# Substitutions in a nanobody modelled against a Sagittula lipocalin-like protein

The target was a lipocalin-like domain-containing protein from Sagittula.

Target sequence: MLAACSVAPKAPLSPVPVRNPTTAVASQVNADPARVQGQWVVVQSSKAVAGTPVRIGNGALQIGSDAQAFVARGQGRFASGDTEVWVHWLDDDDRTVAMGTPDGAWFAILDRTGRPGERLNAARDILGWYGYDLSRVMK

Starting nanobody, numbered sequentially along the chain: EVQLVESGGGLVQAGGSLGLSCSASGLTSSIYAMGWYRQAPGKQREFVARIKRDGKTLYADTVKGRFTISRDNAKNTVYLQMNSLKPEDTAVYYCSSDTTDRKEYWGQGTLVTVSS

Folding the sequences together gives this model.
């Protein structure tokens, strides 16, 4: 593929965290591991384009071809490599989930159907409330 | 060994109906949810329907109103009744299971072909 856009072929380094570290942050304590397991699709994320398949289960989080450990710590928090992934919101039907890393490495909004509808606005608002910079969504 | 076995696929004319079933065997823990996904040639696998152990269901917008997922609690079996079938429903349909011990299982797939 020829990358003709002047902004698209930048170096893959991103030293700026995607979350304001001075903003208070919390996880959804009732986001039990069973509720997040299964198949998802990226709707918006700072690390993967919309439509990227996601699988959660068998001790792993797989986003596209990238897989990492995903070990429950309770209260909607998961150890994942050298960071922690927090579920910030999971809708009542386990359909749409907003998650991210409080250290500011990345965030994601996932949906089982890929088309969250009104749930996208809720997910974006909650991530914004917790200090995530939604302008960092990967296109 | 855990096995999910789909059945019920085949050839049907547009406007027709098919029922799929999927039975899980060899499980070492309870099922939290079962579901159906489909993949047409050259396309990405897409979500069709899911049913949780409490009976709550979720459907893709493209099948809502035409497809019905149901579950037989005693048999670890999930069903997909497909009505008003369209050629764009042609795909391999896969059954999936998520267990309470956070394991994910898949069936081999069953082909559904909807002809004009």
């Amino acid at each position: 593929m020829l990358a003709a856009c002047s902004v698209a072929p930048k170096a893959p380094l991103s030293p700026v965290p995607v979350r304001n570290p001075t903003t208070a942050v919390a996880s959804q304590v009732n986001a039990d591991p069973a509720r997040v397991q299964g198949q998802w699709v990226v709707v918006q994320s700072s690390k993967a384009v919309a439509g990227t398949p996601v699988r959660i289960g068998n001790g792993a989080l797989q986003i596209g071809s990238d897989a990492q450990a995903f070990v429950a710590r309770g209260q909607g928090r998961f150890a994942s490599g050298d960071t922690e992934v927090w579920v910030h919101w999971l809708d009542d039907d386990d359909r749409t989930v907003a998650m991210g890393t409080p250290d500011g490495a990345w965030f994601a909004i996932l949906d089982r159907t890929g088309r969250p509808g009104e749930r996208l606005n809720a997910a974006r608002d909650i991530l914004g409330w917790y200090g995530y910079d939604l302008s960092r969504v990967m296109k | 060994e855990v096995q999910l076995v789909e059945s019920g696929g085949g050839l049907v004319q547009a406007g027709g109906s098919l029922g799929l079933s999927c039975s899980a065997s060899g499980l070492t823990s309870s099922i939290y949810a079962m579901g159906w996904y489909r993949q047409a040639p050259g396309k990405q696998r897409e979500f069709v329907a899911r049913i949780k152990r409490d009976g709550k269901t979720l459907y893709a917008d493209t099948v809502k109103g035409r497809f019905t997922i149901s579950r037989d609690n005693a048999k670890n079996t999930v069903y997909l009744q497909m009505n008003s079938l369209k050629p764009e429903d042609t795909a391999v349909y896969y059954c999936s299971s998520d267990t309470t011990d956070r394991k994910e299982y898949w069936g081999q797939g069953t082909l559904v072909t909807v002809s004009s």

None of these binders was made or assayed, and all structures and binding effects are predictions.

## Lys103Leu

With Lys103Leu engineered into CDR3, the binder was predicted to be a far looser partner than the starting design, which remained the current lead. Lys103 had only grazed target Gln37 and Asn58, yet the variant could not be placed reliably on the target. Such marginal contacts did not explain the loss.

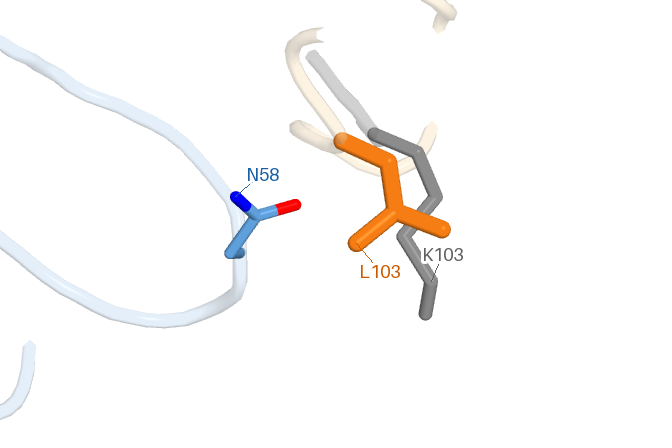
Lys103Leu overlaid on the earlier pose near target Asn58, with the old side chain gray, the new one orange and the target blue. These views use one predicted model apiece and draw its polar contacts as dashes; only those that persist from model to model count as bonds in the text.

## Tyr32Phe/Arg50Val/Glu104Gly

Tyr32Phe/Arg50Val/Glu104Gly strongly disfavored modelled binding, leaving no dependable pose, and was discarded. In CDR1, Tyr32 had packed against target Ala34 and Arg35 and hydrogen-bonded to Asp94; phenylalanine retains the ring but lacks the hydroxyl. In CDR2, Arg50 had rested against target Arg112. In CDR3, glycine removed the Glu104 carboxylate, which had formed a salt bridge with target Arg55. Any of these changes could have contributed.

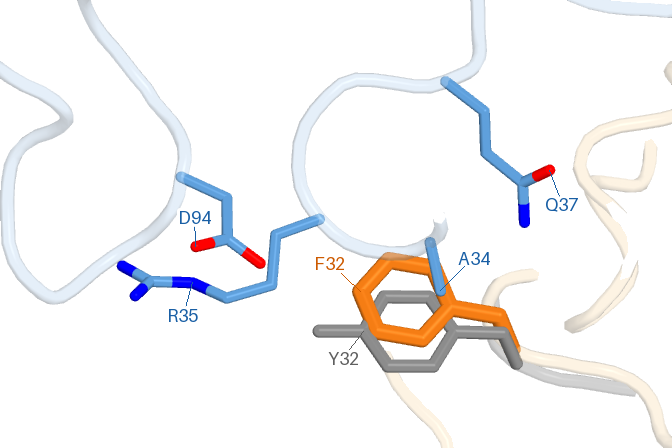
Tyr32Phe overlaid on the earlier pose, with target Ala34, Arg35, Gln37 and Asp94.

## Arg53Ser

A CDR2 substitution, Arg53Ser, strengthened predicted binding, and this design became the current lead. Neither side chain touched the target consistently. Elsewhere, binder Lys64 no longer sat close to target Arg95, which may have eased repulsion between positive charges, but no direct contact accounted for the gain.

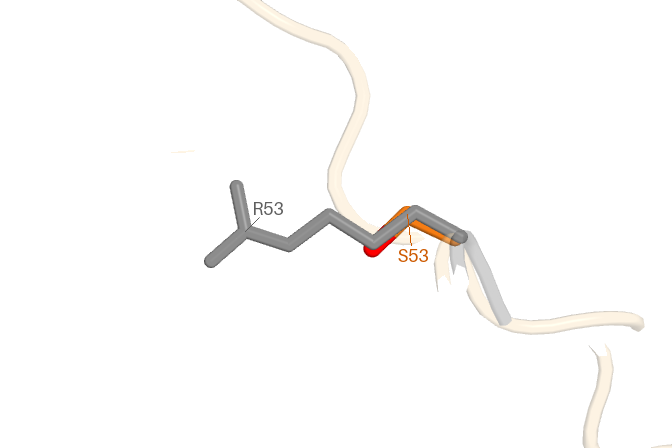
Arg53Ser, with no target residue near enough to be drawn.

## Lys56Arg/Tyr59Lys/Arg102Glu

The Lys56Arg/Tyr59Lys/Arg102Glu design was expected to bind more weakly than the current lead and was not retained. In CDR2, Arg56 kept the salt bridge to target Asp93 and added a hydrogen bond to the Asp92 backbone, while position 59 only brushed target Thr113 before and after. In CDR3, Glu102 preserved packing on target Pro33 and a backbone hydrogen bond with Asn58, but lost arginine's contact with Gln37. That loss was a plausible cost, although it was not isolated.

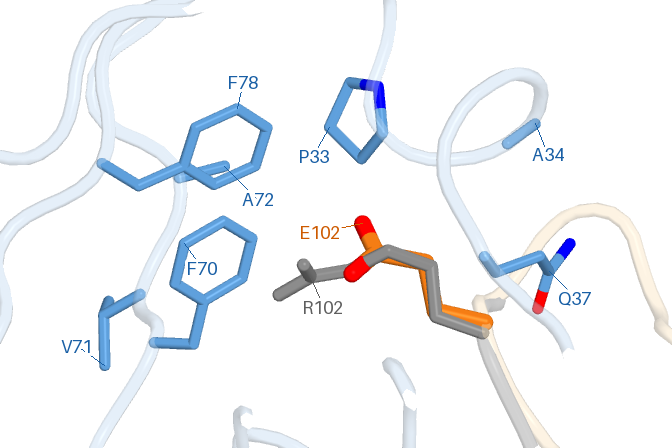
Arg102Glu, with target residues including Pro33, Ala34 and Gln37.

## Leu58Asp/Arg102Lys/Glu104Gln

Introducing Leu58Asp/Arg102Lys/Glu104Gln made the binder a much looser predicted partner, without a credible pose, and the current lead stood. In CDR2, Leu58 had packed against target Arg95, Arg112 and Thr113. Aspartate might seem suited to those arginines, but offers their aliphatic stems less nonpolar surface. Lys102 conserved a positive charge, whereas Gln104 gave up the negative charge that paired with target Arg55. The individual effects could not be separated.

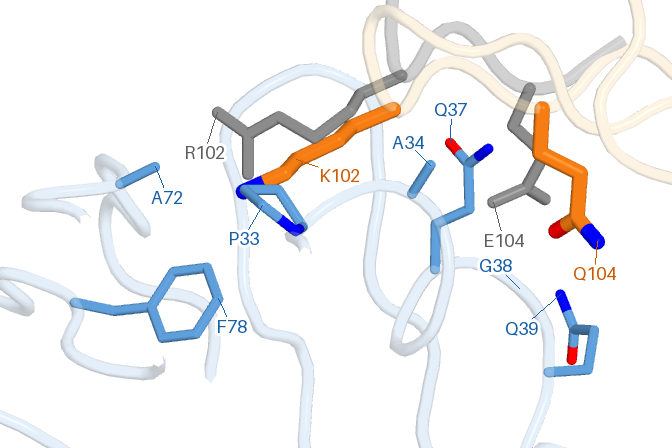
Arg102Lys/Glu104Gln superposed on the earlier pose, near target Pro33, Gln37 and Gln39.

## Leu58Ser/Asp98Glu/Glu104Asp

Leu58Ser/Asp98Glu/Glu104Asp heavily disfavored computed binding and was set aside, as no reliable complex emerged. Serine removed most of the bulk at binder position 58. The other substitutions conserved charge but altered reach, lengthening CDR3 residue 98, which had lain against target Gln37, and shortening residue 104. The loss could not be assigned to any one of them.

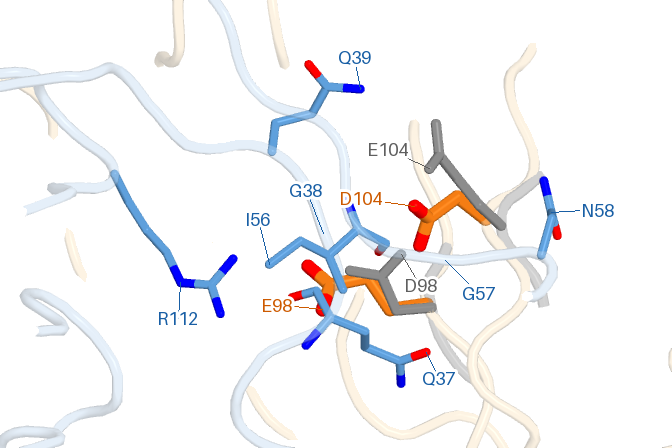
Asp98Glu/Glu104Asp overlaid on the earlier pose, near target Gln37, Gln39 and Asn58.

## Lys103Leu with Ser53

The CDR3 substitution Lys103Leu, now combined with Ser53, again greatly weakened predicted binding and was dropped. The binder had no settled placement, which lysine's faint contacts with target Gln37 and Asn58 still did not explain.

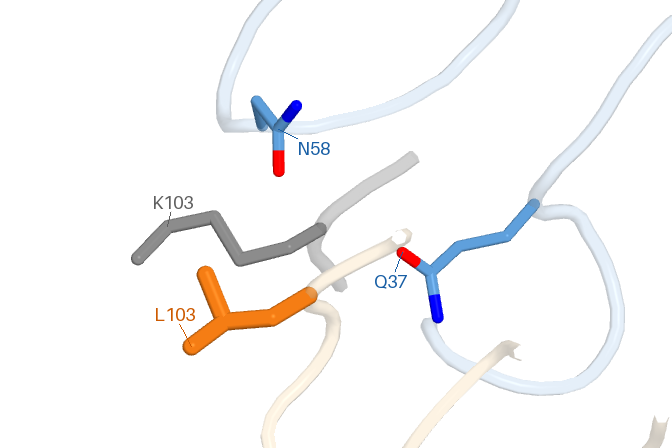
Lys103Leu beside target Gln37 and Asn58.

## Tyr32Asp

For Tyr32Asp, binding was expected to be far weaker than that of the current lead, which was kept. No trustworthy pose was found. Aspartate removed the ring that had covered Ala34 and Arg35 in a target helix, and put a negative charge where tyrosine had bonded to target Asp94. Lost packing and repulsion were both likely causes.

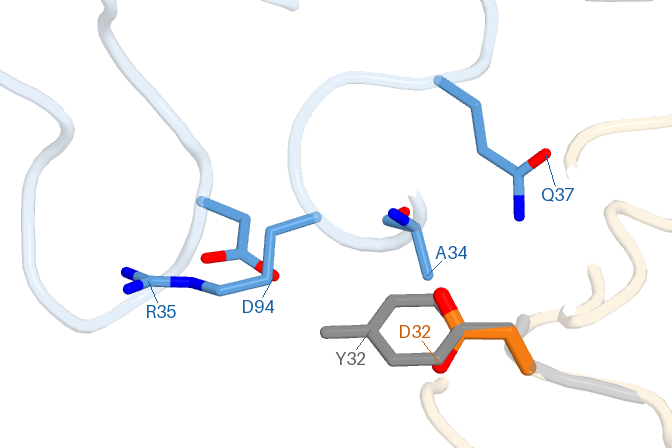
Tyr32Asp superposed on the earlier pose, with target Ala34, Arg35 and Asp94.

## Arg50Asp

With Arg50Asp, the binder became a far looser partner in the model, and the design was rejected. Arg50 lay close to target Arg112, so charge reversal might have turned repulsion into attraction, yet the pose became uncertain. The arginines had also packed together, suggesting that the long side chain's reach mattered more than the charge mismatch.

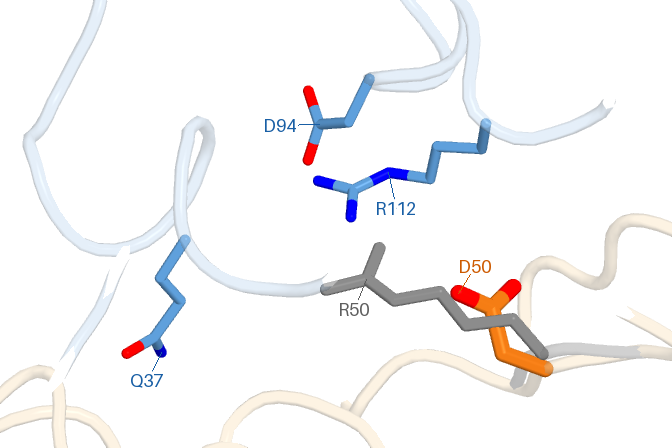
Arg50Asp overlaid on the earlier pose, with target Gln37, Asp94 and Arg112.

## Thr99Leu

Thr99Leu within CDR3 strongly disfavored predicted binding, gave no well-defined complex and was not carried forward. Thr99 had made a backbone hydrogen bond to target Gln37, which leucine could in principle retain. The small, branched threonine may have supported the loop shape that presented this bond.

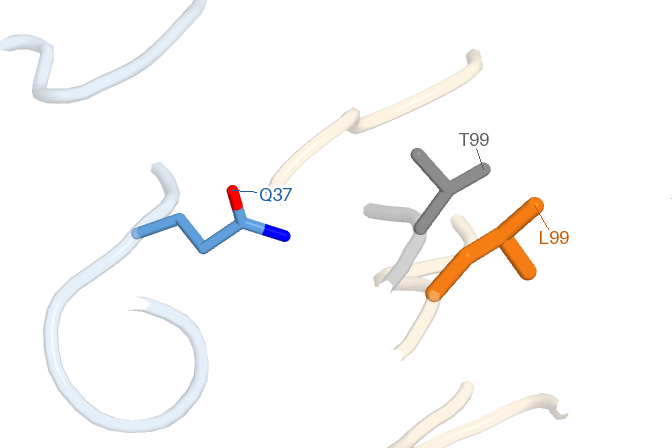
Thr99Leu beside target Gln37.

## Lys56Arg/Arg102Leu/Glu104Asp

Spanning CDR2 and CDR3, Lys56Arg/Arg102Leu/Glu104Asp greatly strengthened predicted binding and became the current lead. Arg56 again reached the backbone of target Asp92 while pairing with Asp93, as its broad guanidinium group allows. Leu102 exchanged contact with target Gln37 for Ala34, placing a hydrophobic side chain over the nonpolar Pro33 and Ala34 while keeping the backbone bond to Asn58.

Asp104 preserved glutamate's interactions with target Gln39, Arg55 and Asn58, and gained a further hydrogen bond to Asn58. No substitution could be credited alone, and both Arg56 and Asp104 had appeared in poorer combinations.

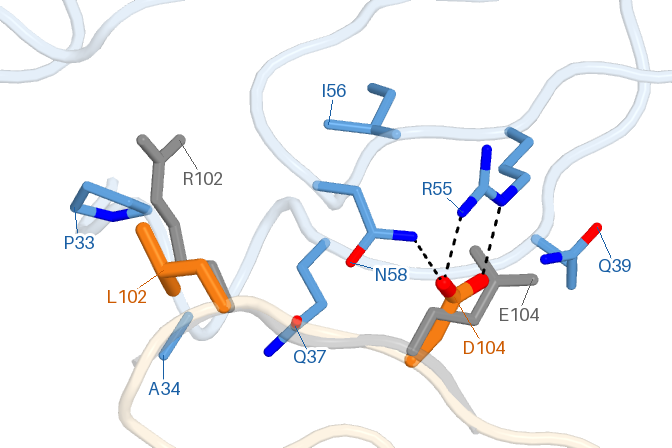
Arg102Leu/Glu104Asp, with target Pro33, Ala34, Gln39, Arg55 and Asn58.

## Leu102Thr

The Leu102Thr design was expected to bind far more weakly than the current lead and was discarded. Threonine retained contact with target Pro33 and the backbone bond to Asn58 but no longer packed against Ala34. Binder Asp104 also lost its hydrogen bond to target Gln39. This suggested that the larger, nonpolar leucine both covered the helix and helped position neighboring CDR3 residues.

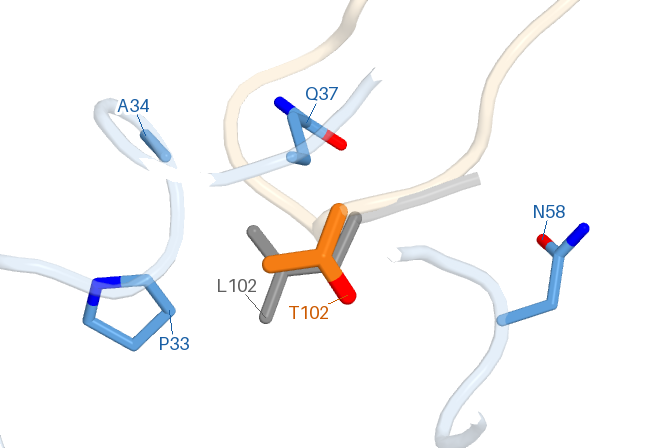
Leu102Thr, with target Pro33, Ala34, Gln37 and Asn58.

## Tyr32Ile/Asp98Gln/Asp104Thr

Building in Tyr32Ile/Asp98Gln/Asp104Thr produced a much looser predicted partner with no convincing pose, so the current lead was unchanged. Ile32 lacked the ring and hydroxyl that had engaged target Ala34, Arg35 and Asp94. Gln98 changed the length and charge of the side chain beside target Gln37, and Thr104 could not form a salt bridge with target Arg55. Their shares of the loss remained unresolved.

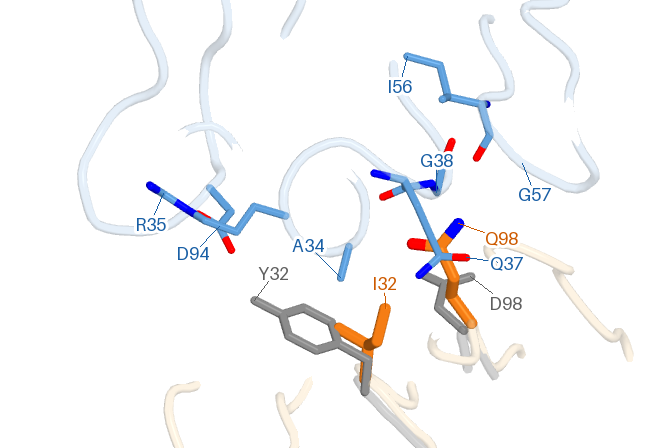
Tyr32Ile/Asp98Gln superposed on the earlier pose, near target Ala34, Arg35, Gln37 and Asp94.

## Leu58Gln

Leu58Gln within CDR2 disfavored modelled binding and was not adopted. Glutamine gained a hydrogen bond to the backbone of target Asp93 but gave up packing against Arg95 and Arg112. Binder Arg50 also ceased to pack against target Arg112. The new polar bond apparently did not repay the lost surface contact.

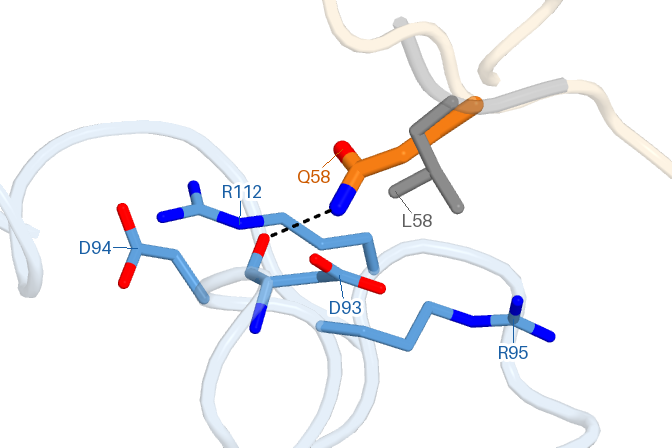
Leu58Gln, with target Asp93, Asp94, Arg95 and Arg112.

## Asp98Glu/Leu102Arg/Asp104Glu

The CDR3 combination Asp98Glu/Leu102Arg/Asp104Glu sharply weakened predicted binding, left the pose unresolved and was dropped. It removed the leucine covering target Pro33 and Ala34 and the aspartate bonded to target Asn58. Because Arg102 and Glu104 had supported a defined pose earlier, Glu98 may have fitted poorly against target Gln37, although it was never tried alone.

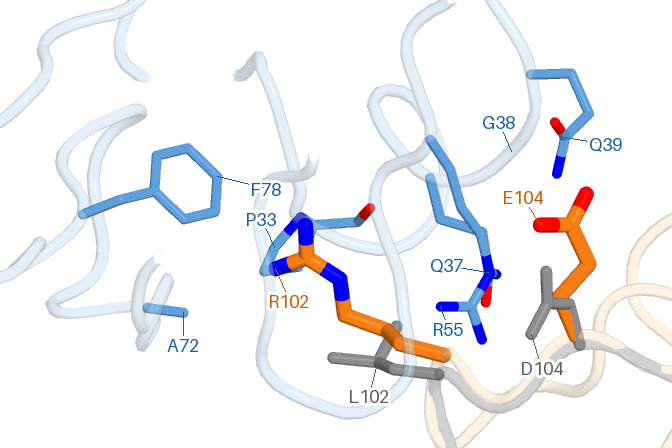
Leu102Arg/Asp104Glu overlaid on the earlier pose, near target Pro33, Gln37, Gln39 and Arg55.

## Lys103Leu with Ser53, Arg56, Leu102 and Asp104

For Lys103Leu in this background, expected binding was about on par with that of the current lead, which was retained. Leucine packed against target Asn58, which lysine had only skimmed, but brought no clear benefit. The contrast with its earlier losses suggested that tolerance here depended on the surrounding binder residues.

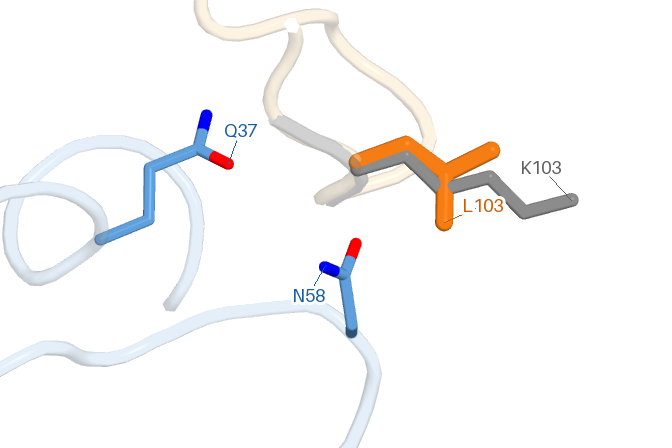
Lys103Leu, with target Gln37 and Asn58.

## Arg53Ser/Lys56Arg/Arg102Leu/Glu104Asp

The best design overall carried Arg53Ser/Lys56Arg/Arg102Leu/Glu104Asp. Its interface was modelled with confidence, and its predicted binding was far better than that of the starting nanobody.

Final sequence: EVQLVESGGGLVQAGGSLGLSCSASGLTSSIYAMGWYRQAPGKQREFVARIKSDGRTLYADTVKGRFTISRDNAKNTVYLQMNSLKPEDTAVYYCSSDTTDLKDYWGQGTLVTVSS

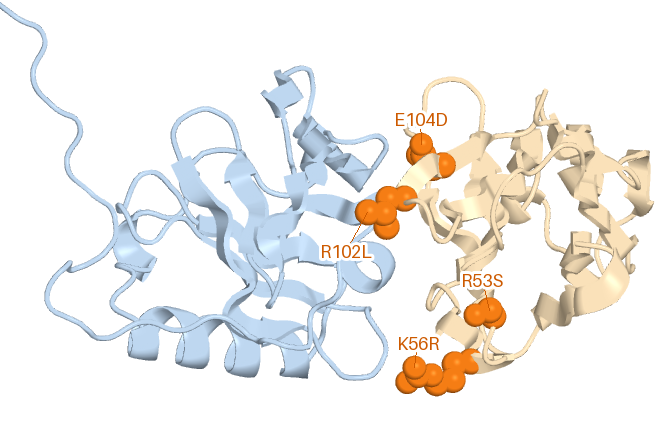
The final complex, with the target pale blue, the binder pale orange and the substituted side chains as orange spheres.

The predictions favored a binder that covered the target's Pro33–Arg35 helix with a hydrophobic leucine at 102 and an aromatic tyrosine at 32, the latter also bonding to target Asp94. They favored packing against the target's arginines too, with Leu58 on Arg95 and Arg112, and the long Arg50 on Arg112 despite their like charges. Complementary charges accompanied this packing: binder Lys52, Arg56 and Asp104 paired with target Asp94, Asp93 and Arg55, respectively. The binder's compact Asp98 and Thr99 met target Gln37, and serine was preferred to arginine at 53. In the framework, which was never varied, Tyr37 and Trp106 lay against target Gln39, and Phe47 against target Arg112 and Thr113.

The predictions argued against aspartate at binder positions 32 and 50, polar replacements for Leu58 and Leu102, and leucine at 99. Leucine at 103 was neutral at best. Designs that lengthened residue 98 or removed the charge at 104 also fared poorly, although always alongside other substitutions.